Q: The target is a pectinesterase inhibitor domain-containing protein from Hevea brasiliensis: MLLGSANAADVHSLAKSALGATTLQGGEVTKKMAELMMGKAADVVQTLTDCSQNYNVAMDKIKFATAALEAKVFNDVKVGITTAMTEAQSCEDGFKGASPMTADNTKFSQLCSISLSIAELAKN

The starting antibody Fv, numbered sequentially along each chain, is: VH: EVQLQESGPSLVKPSQTLSLTCSVTGDSISSGLWSWIRKFPGNKLEYMGYIAIFGVTAYHPSLKSRISITRDTSKNQYYLQLNSVTTEDTATYYCASLGRNVWGAGTTVTVSS VL: DIVLTQSPATLSVTPGDSVSLSCRASQSVGDKLHWYQQKSHESPRLLIKYATTLESGIPSRFSGSGSGTDFTLSINSVETEDFGMYFCQQSGGKIPTFGGGTKLEIK

This is the structural model for those sequences.
């Protein structure tokens, strides 16, 4: 294990840090959407607008999951994170295979997966 | 339900600025794409332009020097300003969200004097 | 901008006839072409989105076909409620545009 020996308090702190990184990535995705809209076809601007709505929901669900982790309600952590992942996939799917955001959506989903995996370890 | 309603003057004199308001209920305008479209006497439609999230705008090239679309997210409204109007700007003006397939009822503006 | 040319400008038919309305784009818009109906004193009504997809609540006698630059709206067995204006609209360019319209009227 690359982290060495970990106890429950260390794992909980790591889950919180992973959710923090997920939040930062969501913010970076939102900034990229603003840049991507410049000079694009109206249909692409519409799809990016829908994507922004997807990420608004995703970010609310990460906030919900973070509060649930603090309260040690681990089922709610799972629900929040998996809902956020679904929203990122909805953004990706809206481009019908021509997404300019695949790397960004993938990174967000990977951070969600990492956060969920660490949170599962914390529930002992 | 998302609903759109146009408001503004029905009569404007040539060379003045036409100003219209679209009031949106049932959803926030901060994350939508919001359009102005007009229908001339003779049943021709013109897509005038839109304002989207982050304040990104696009305008029909024929109007680019005269048109401005803005928004106020705290009022959930977006606006059309069309400068230096002529009688050729007489039309029914619609606000719309095409992605949501929602249209206002339209407001008729006559440019005359 | 992308110019959409609709033909014919006017189409006079008897209820029960089947008709086709044409829309041609000045450059390719892929499948980003949508069809609207507008009756007198009403806002436009979406019929077909993305060239071929029937909008929910629209009768199945309406259908769309085409891609790229050439598109067709078909009405199988026109009903009296179908008379009015028909517009194509593209979302494949930087600014959406409408076609000039086809008036469907009773013969």
């Amino acid at each position: 294990m690359l982290l060495g020996s970990a106890n429950a308090a260390d794992v909980h702190s790591l889950a919180k840090s992973a959710l923090g990184a997920t939040t930062l990535q969501g913010g970076e995705v939102t900034k990229k959407m603003a840049e991507l809209m410049m000079g694009k076809a109206a249909d692409v601007v519409q799809t990016l607008t829908d994507c922004s709505q997807n990420y608004n929901v995703a970010m609310d669900k990460i906030k919900f999951a973070t509060a649930a982790l603090e309260a040690k309600v681990f089922n709610d952590v799972k629900v929040g994170i998996t809902t956020a992942m679904t929203e990122a996939q909805s953004c990706e799917d809206g481009f019908k295979g021509a997404s300019p955001m695949t790397a960004d959506n993938t990174k967000f989903s990977q951070l969600c997966s990492i956060s969920l995996s660490i949170a599962e370890l914390a529930k002992n | 339900e998302v609903q759109l309603q146009e408001s503004g003057p029905s009569l404007v004199k040539p060379s003045q600025t036409l100003s219209l308001t679209c009031s949106v209920t049932g959803d926030s305008i901060s994350s939508g794409l919001w359009s102005w479209i007009r229908k001339f006497p003779g049943n021709k439609l013109e897509y005038m332009g839109y304002i989207a999230i982050f304040g990104v705008t696009a305008y029909h090239p024929s109007l680019k020097s005269r048109i401005s679309i803005t928004r106020d997210t705290s009022k959930n409204q977006y606006y059309l300003q069309l400068n230096s109007v002529t009688t050729e700007d007489t039309a029914t003006y619609y606000c719309a969200s095409l992605g949501r397939n929602v249209w206002g009822a339209g407001t008729t503006v006559t440019v005359s004097s | 901008d992308i110019v959409l040319t609709q033909s014919p400008a006017t189409l006079s038919v008897t209820p029960g006839d089947s008709v086709s309305l044409s829309c041609r784009a000045s450059q390719s818009v892929g499948d980003k072409l949508h069809w609207y109906q507008q009756k007198s004193h009403e806002s436009p009504r979406l019929l077909i989105k993305y060239a071929t997809t029937l909008e929910s609540g629209i009768p199945s006698r309406f259908s769309g076909s085409g891609s790229g630059t050439d598109f067709t709206l078909s009405i199988n067995s026109v009903e009296t409620e179908d008379f009015g204006m028909y517009f194509c609209q593209q979302s494949g360019g930087k600014i959406p545009t409408f076609g000039g319209g086809t008036k469907l009227e009773i013969k």

A: All structures and outcomes here are computed predictions, so experiments might show something different.

Q: Would the VH G32S variant be preferred over the starting design for engaging the target?

A: No, the starting design is predicted to bind far better and remains the working design. VH Gly32, in CDR-H1, only grazes target Thr49, and with serine the antibody has no reliable placement. The loop may need glycine's small size or backbone freedom.

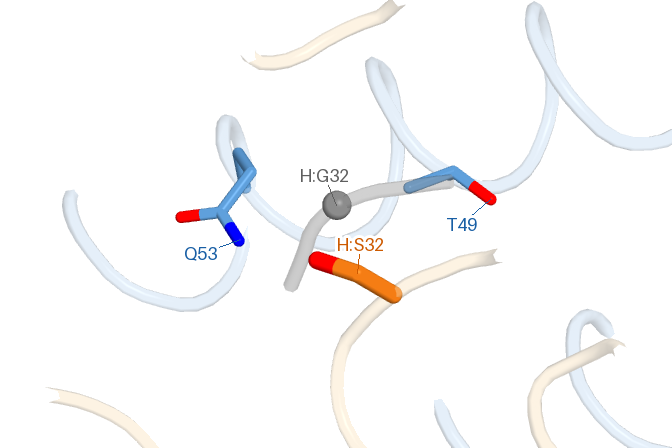
VH G32S is shown near target Thr49 and Gln53, with the old residue gray, the new one orange and target residues blue. Here and below, any dashes link polar atoms that lie close in one sampled model; only those that persist from model to model count as bonds in the text.

Q: Does VH F54W make the antibody less effective at binding?

A: No, it is predicted to be about equally effective, so phenylalanine stays. In CDR-H2, Phe54 lies against target Thr30, Met33, Ala34 and Met37, a largely nonpolar helical patch. Tryptophan keeps all but Thr30, and its larger ring brings no evident gain.

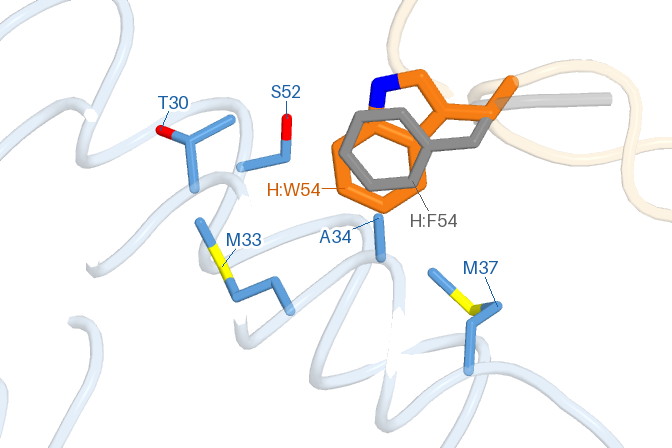
VH F54W is shown with target Thr30, Met33, Ala34, Met37 and Ser52.

Q: Is VL K94D an improvement over the working design?

A: No, it's a predicted step backward. Lys94 in CDR-L3 rests against target Gly39, whereas aspartate only skims the stretch from Gly39 to Ala42. A negative charge may be unwelcome near this loop's backbone carbonyls and target Asp43, though that is an inference.

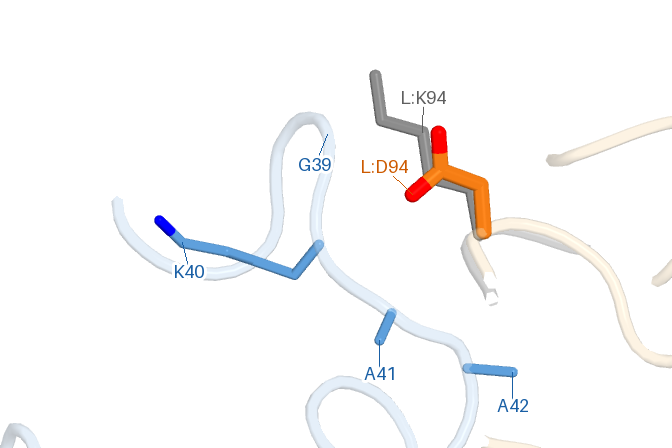
VL K94D is shown with target Gly39, Lys40, Ala41 and Ala42.

Q: Would VL S91W be preferred for engaging the target?

A: No, the working design is expected to bind far better. Ser91 in CDR-L3 sits against target Asp43, and their backbones share a hydrogen bond. With tryptophan, no dependable binding arrangement emerges, plausibly because the ring is too bulky for such a close approach.

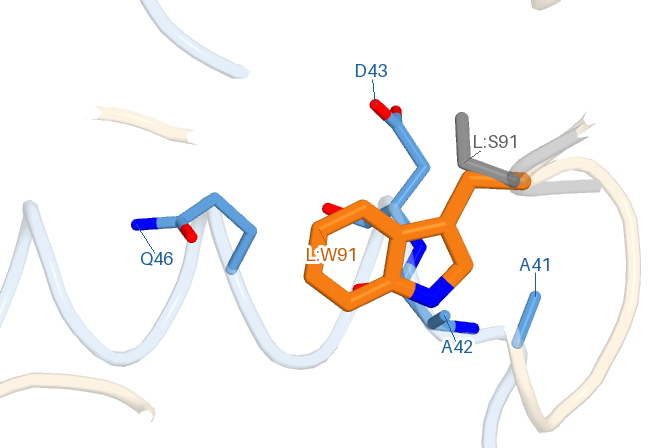
VL S91W is laid onto the earlier design's pose beside target Ala41, Ala42, Asp43 and Gln46.

Q: Does VH F54S render the antibody less effective?

A: Yes, far less effective in the prediction. Serine replaces the ring covering target Thr30, Met33, Ala34 and Met37, and the complex becomes too uncertain to read contacts from. A polar hydroxyl may suit that nonpolar patch poorly, but this round cannot separate adding it from removing the ring.

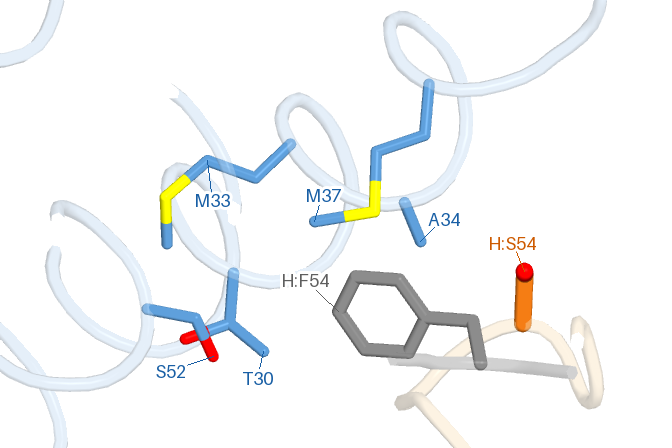
VH F54S is shown with target Thr30, Met33, Ala34, Met37 and Ser52.

Q: Does VH Y50G improve on the working design?

A: No, it's a large step backward in predicted binding. VH Tyr50, in CDR-H2, presses against target Val45, and the glycine variant cannot be placed with confidence. Removing the whole side chain probably leaves a gap beside the valine and may loosen the antibody's loop.

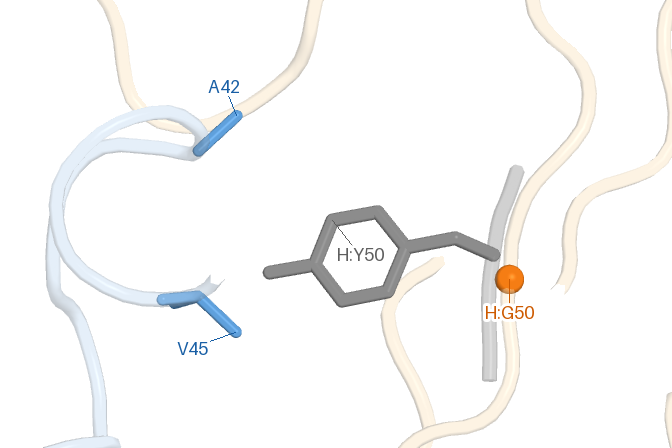
VH Y50G is laid onto the earlier design's pose beside target Ala42 and Val45.

Q: Would VL S91N be preferred over the working design?

A: Yes, it is predicted to bind better, and the change is carried forward. Asparagine keeps serine's packing and backbone hydrogen bond with target Asp43 and also reaches Ala42. A modestly larger side chain seems to fill space where tryptophan is too much.

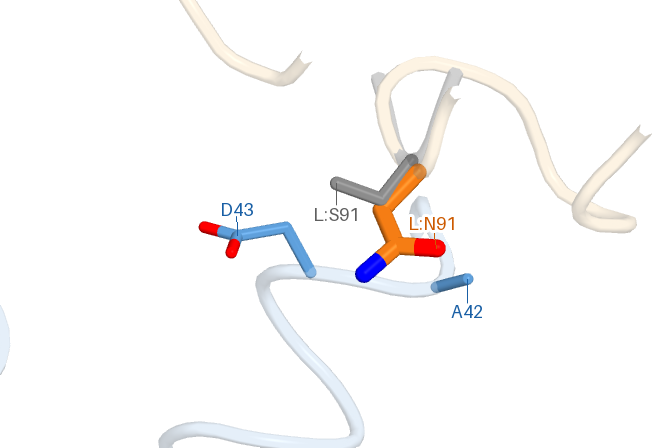
VL S91N is shown with target Ala42 and Asp43.

Q: Does adding VH S31T make this design less effective?

A: No, computed binding is about equal, so serine stays. In the working design, Ser31 of CDR-H1 leans on target Gln53, while threonine forms a hydrogen bond to it. Both small hydroxyl side chains appear to suit this polar partner.

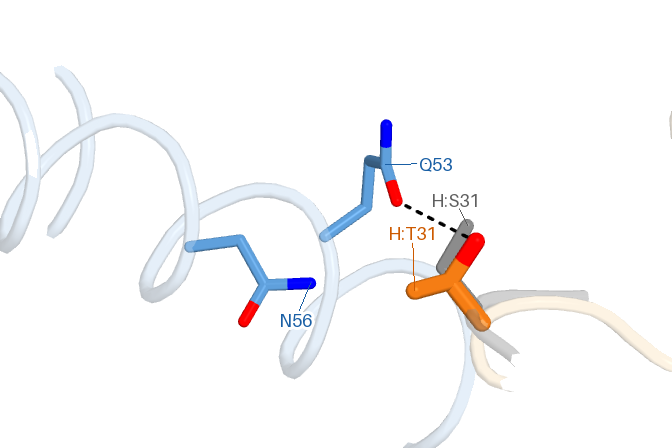
VH S31T is shown with target Gln53 and Asn56.

Q: Is VH L33Y an improvement for binding the target?

A: No, the prediction is a large setback. Leu33 in CDR-H1 fits against target Val45 and Gln46. Tyrosine retains only Gln46, and VL Lys94 also loses its contact with target Gly39. The longer, rigid side chain probably fits this part of the helix poorly and shifts the antibody.

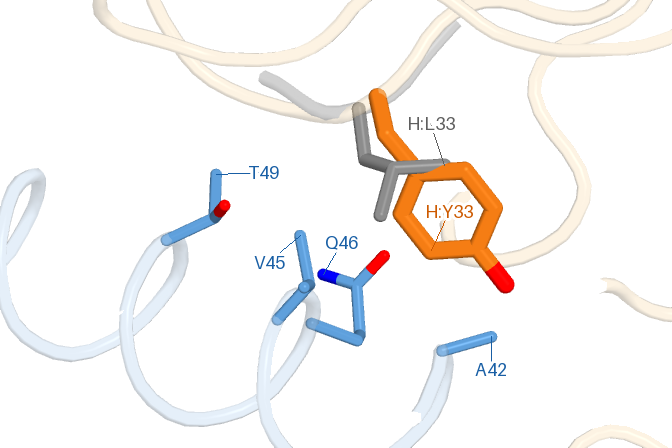
VH L33Y is shown with target Ala42, Val45, Gln46 and Thr49.

Q: Would the VL G92L variant be the preferred binder?

A: No, the working design binds far better as modelled. Gly92 in CDR-L3 brushes target Ala41, and leucine makes only glancing contact with Ala41 and Ala42. Meanwhile VL Tyr50, in CDR-L2, loses its hydrogen bond to target Asp43. Replacing glycine may reshape the loop and disturb the grip on that aspartate.

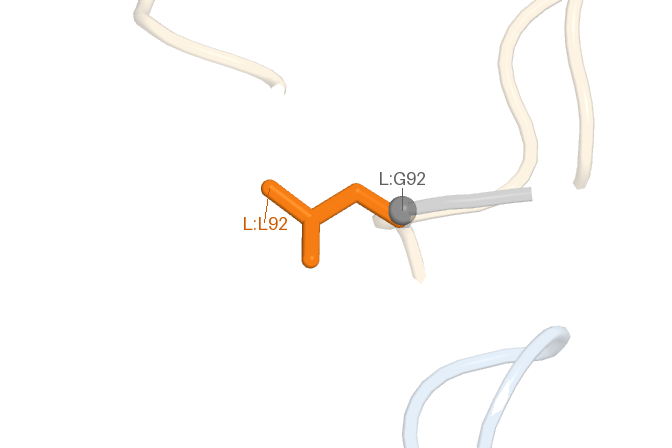
VL G92L is shown with no target residue close enough to be drawn.

Q: Does VH I53T leave the antibody less effective?

A: No, it is expected to be about as effective, and isoleucine is retained. Ile53 in CDR-H2 nestles against target Met37, Thr49 and Ser52, which threonine hardly reaches. The contact between VL Lys94 and target Gly39 also disappears. The contacts don't explain why these losses cost so little.

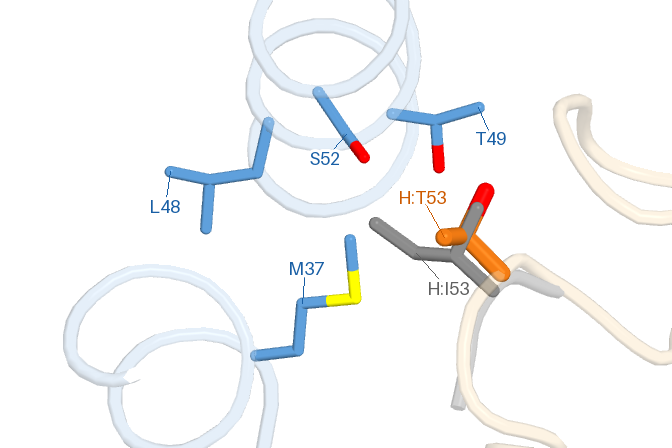
VH I53T is shown with target Met37, Leu48, Thr49 and Ser52.

Q: Is VH I29V an improvement over the working design?

A: Yes, a predicted improvement, and it joins VL S91N. Neither isoleucine nor valine at this CDR-H1 position contacts the target consistently, but nearby VH Ser31 gains a backbone hydrogen bond to target Gln53. The effect looks indirect: a smaller side chain may let the loop settle more favorably against the helix.

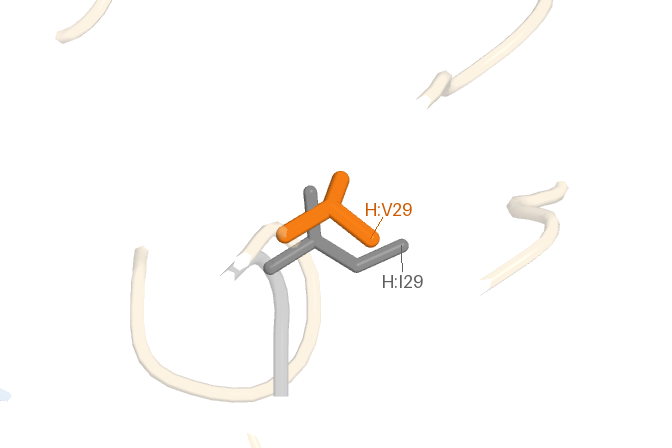
VH I29V is shown with no target residue near enough to appear.

Q: Would VL G93S be preferred for engaging the target?

A: No, neither version is predicted to bind better, so glycine stays. Both residues at this CDR-L3 position bond through their backbone to that of target Ala42, which needs no particular side chain. With serine, VL Lys32 comes close to the like-charged target Lys96, without an evident net penalty.

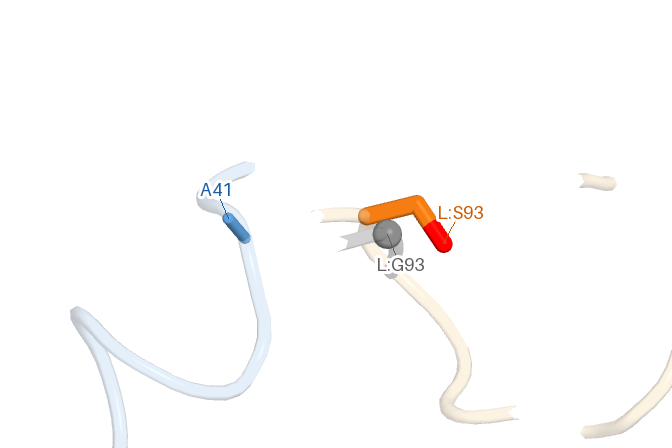
VL G93S is shown with target Ala41.

Q: Does VL K94P render the antibody less effective?

A: No, modelled binding is about the same, and lysine is kept. Proline trades the packing against target Gly39 for faint contact with Lys40, Ala41 and Ala42, and VH Asp27 loses a hydrogen bond to target Gln53. Since lysine seems dispensable, the earlier K94D result more likely reflects what aspartate introduces.

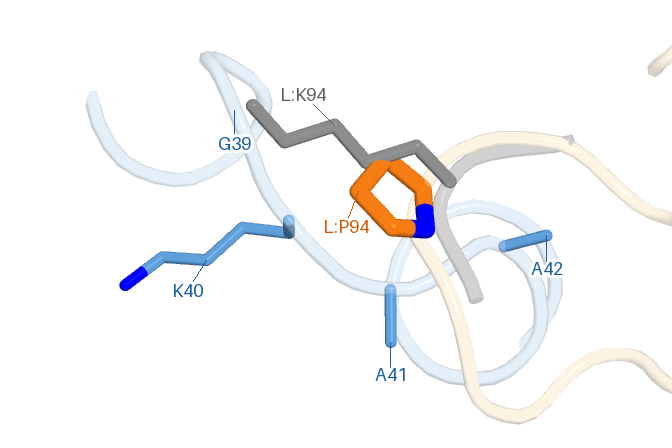
VL K94P is shown with target Gly39, Lys40, Ala41 and Ala42.

Q: Is VH F54A an improvement for binding the target?

A: No, it's predicted to be on par, so phenylalanine remains. Where the ring covers target Thr30, Met33, Ala34 and Met37, alanine just grazes Ala34, and VH Ile53 loses its packing against target Thr49. The contacts don't account for this tolerance. Losing the ring is therefore an incomplete explanation for F54S: serine's polarity may matter, or the two changes adopted since may cushion the loss.

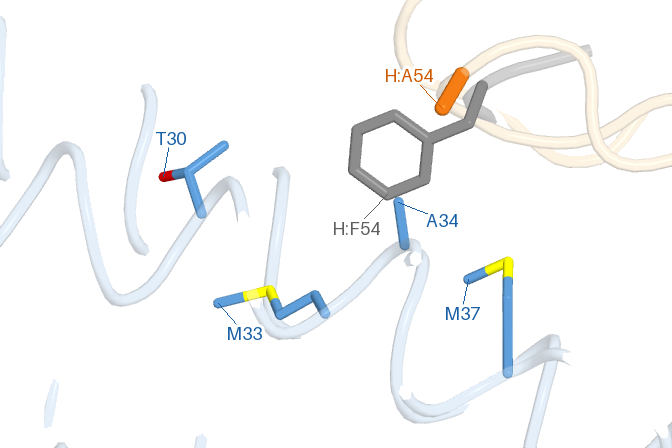
VH F54A is shown with target Thr30, Met33, Ala34 and Met37.

Q: Which design comes out best overall?

A: The one carrying VH I29V and VL S91N. It is predicted to bind far better than the start, with moderate confidence in the modelled interface. Its sequence is: VH: EVQLQESGPSLVKPSQTLSLTCSVTGDSVSSGLWSWIRKFPGNKLEYMGYIAIFGVTAYHPSLKSRISITRDTSKNQYYLQLNSVTTEDTATYYCASLGRNVWGAGTTVTVSS VL: DIVLTQSPATLSVTPGDSVSLSCRASQSVGDKLHWYQQKSHESPRLLIKYATTLESGIPSRFSGSGSGTDFTLSINSVETEDFGMYFCQQNGGKIPTFGGGTKLEIK

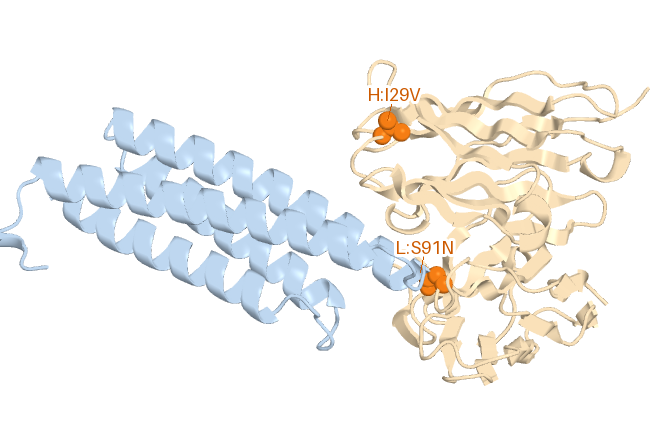
The whole final complex shows the target in pale blue and the antibody in pale orange, with the changed side chains, VH Val29 and VL Asn91, as orange spheres.

Q: What does this target want from a binder?

A: The predictions favor a close, polar fit around target Ala42 and Asp43. VL Lys32 supplies a salt bridge to the aspartate and VL Tyr50 a hydrogen bond, while the backbones of VL Asn91 and Gly93 bond to Asp43 and Ala42 respectively. Medium-sized asparagine does best among the residues tried at VL 91, joining VL Pro96 against target Ala42.

They also favor aliphatic VH Leu33 and aromatic VH Tyr50 against target Val45. Target Gln53 takes hydrogen bonds from VH Asp27 and a small hydroxyl residue at VH 31, apparently helped by valine at VH 29. The patch around target Met37, covered by VH Ile53, Phe54 and Val56, is more forgiving, accepting threonine at VH 53 and tryptophan or alanine at VH 54.

Predicted binding suffers with serine at VH 32 or leucine at VL 92, so both glycines are best kept despite their scant contact. The other choices to avoid are tryptophan at VL 91, aspartate at VL 94, tyrosine at VH 33, glycine at VH 50 and serine at VH 54.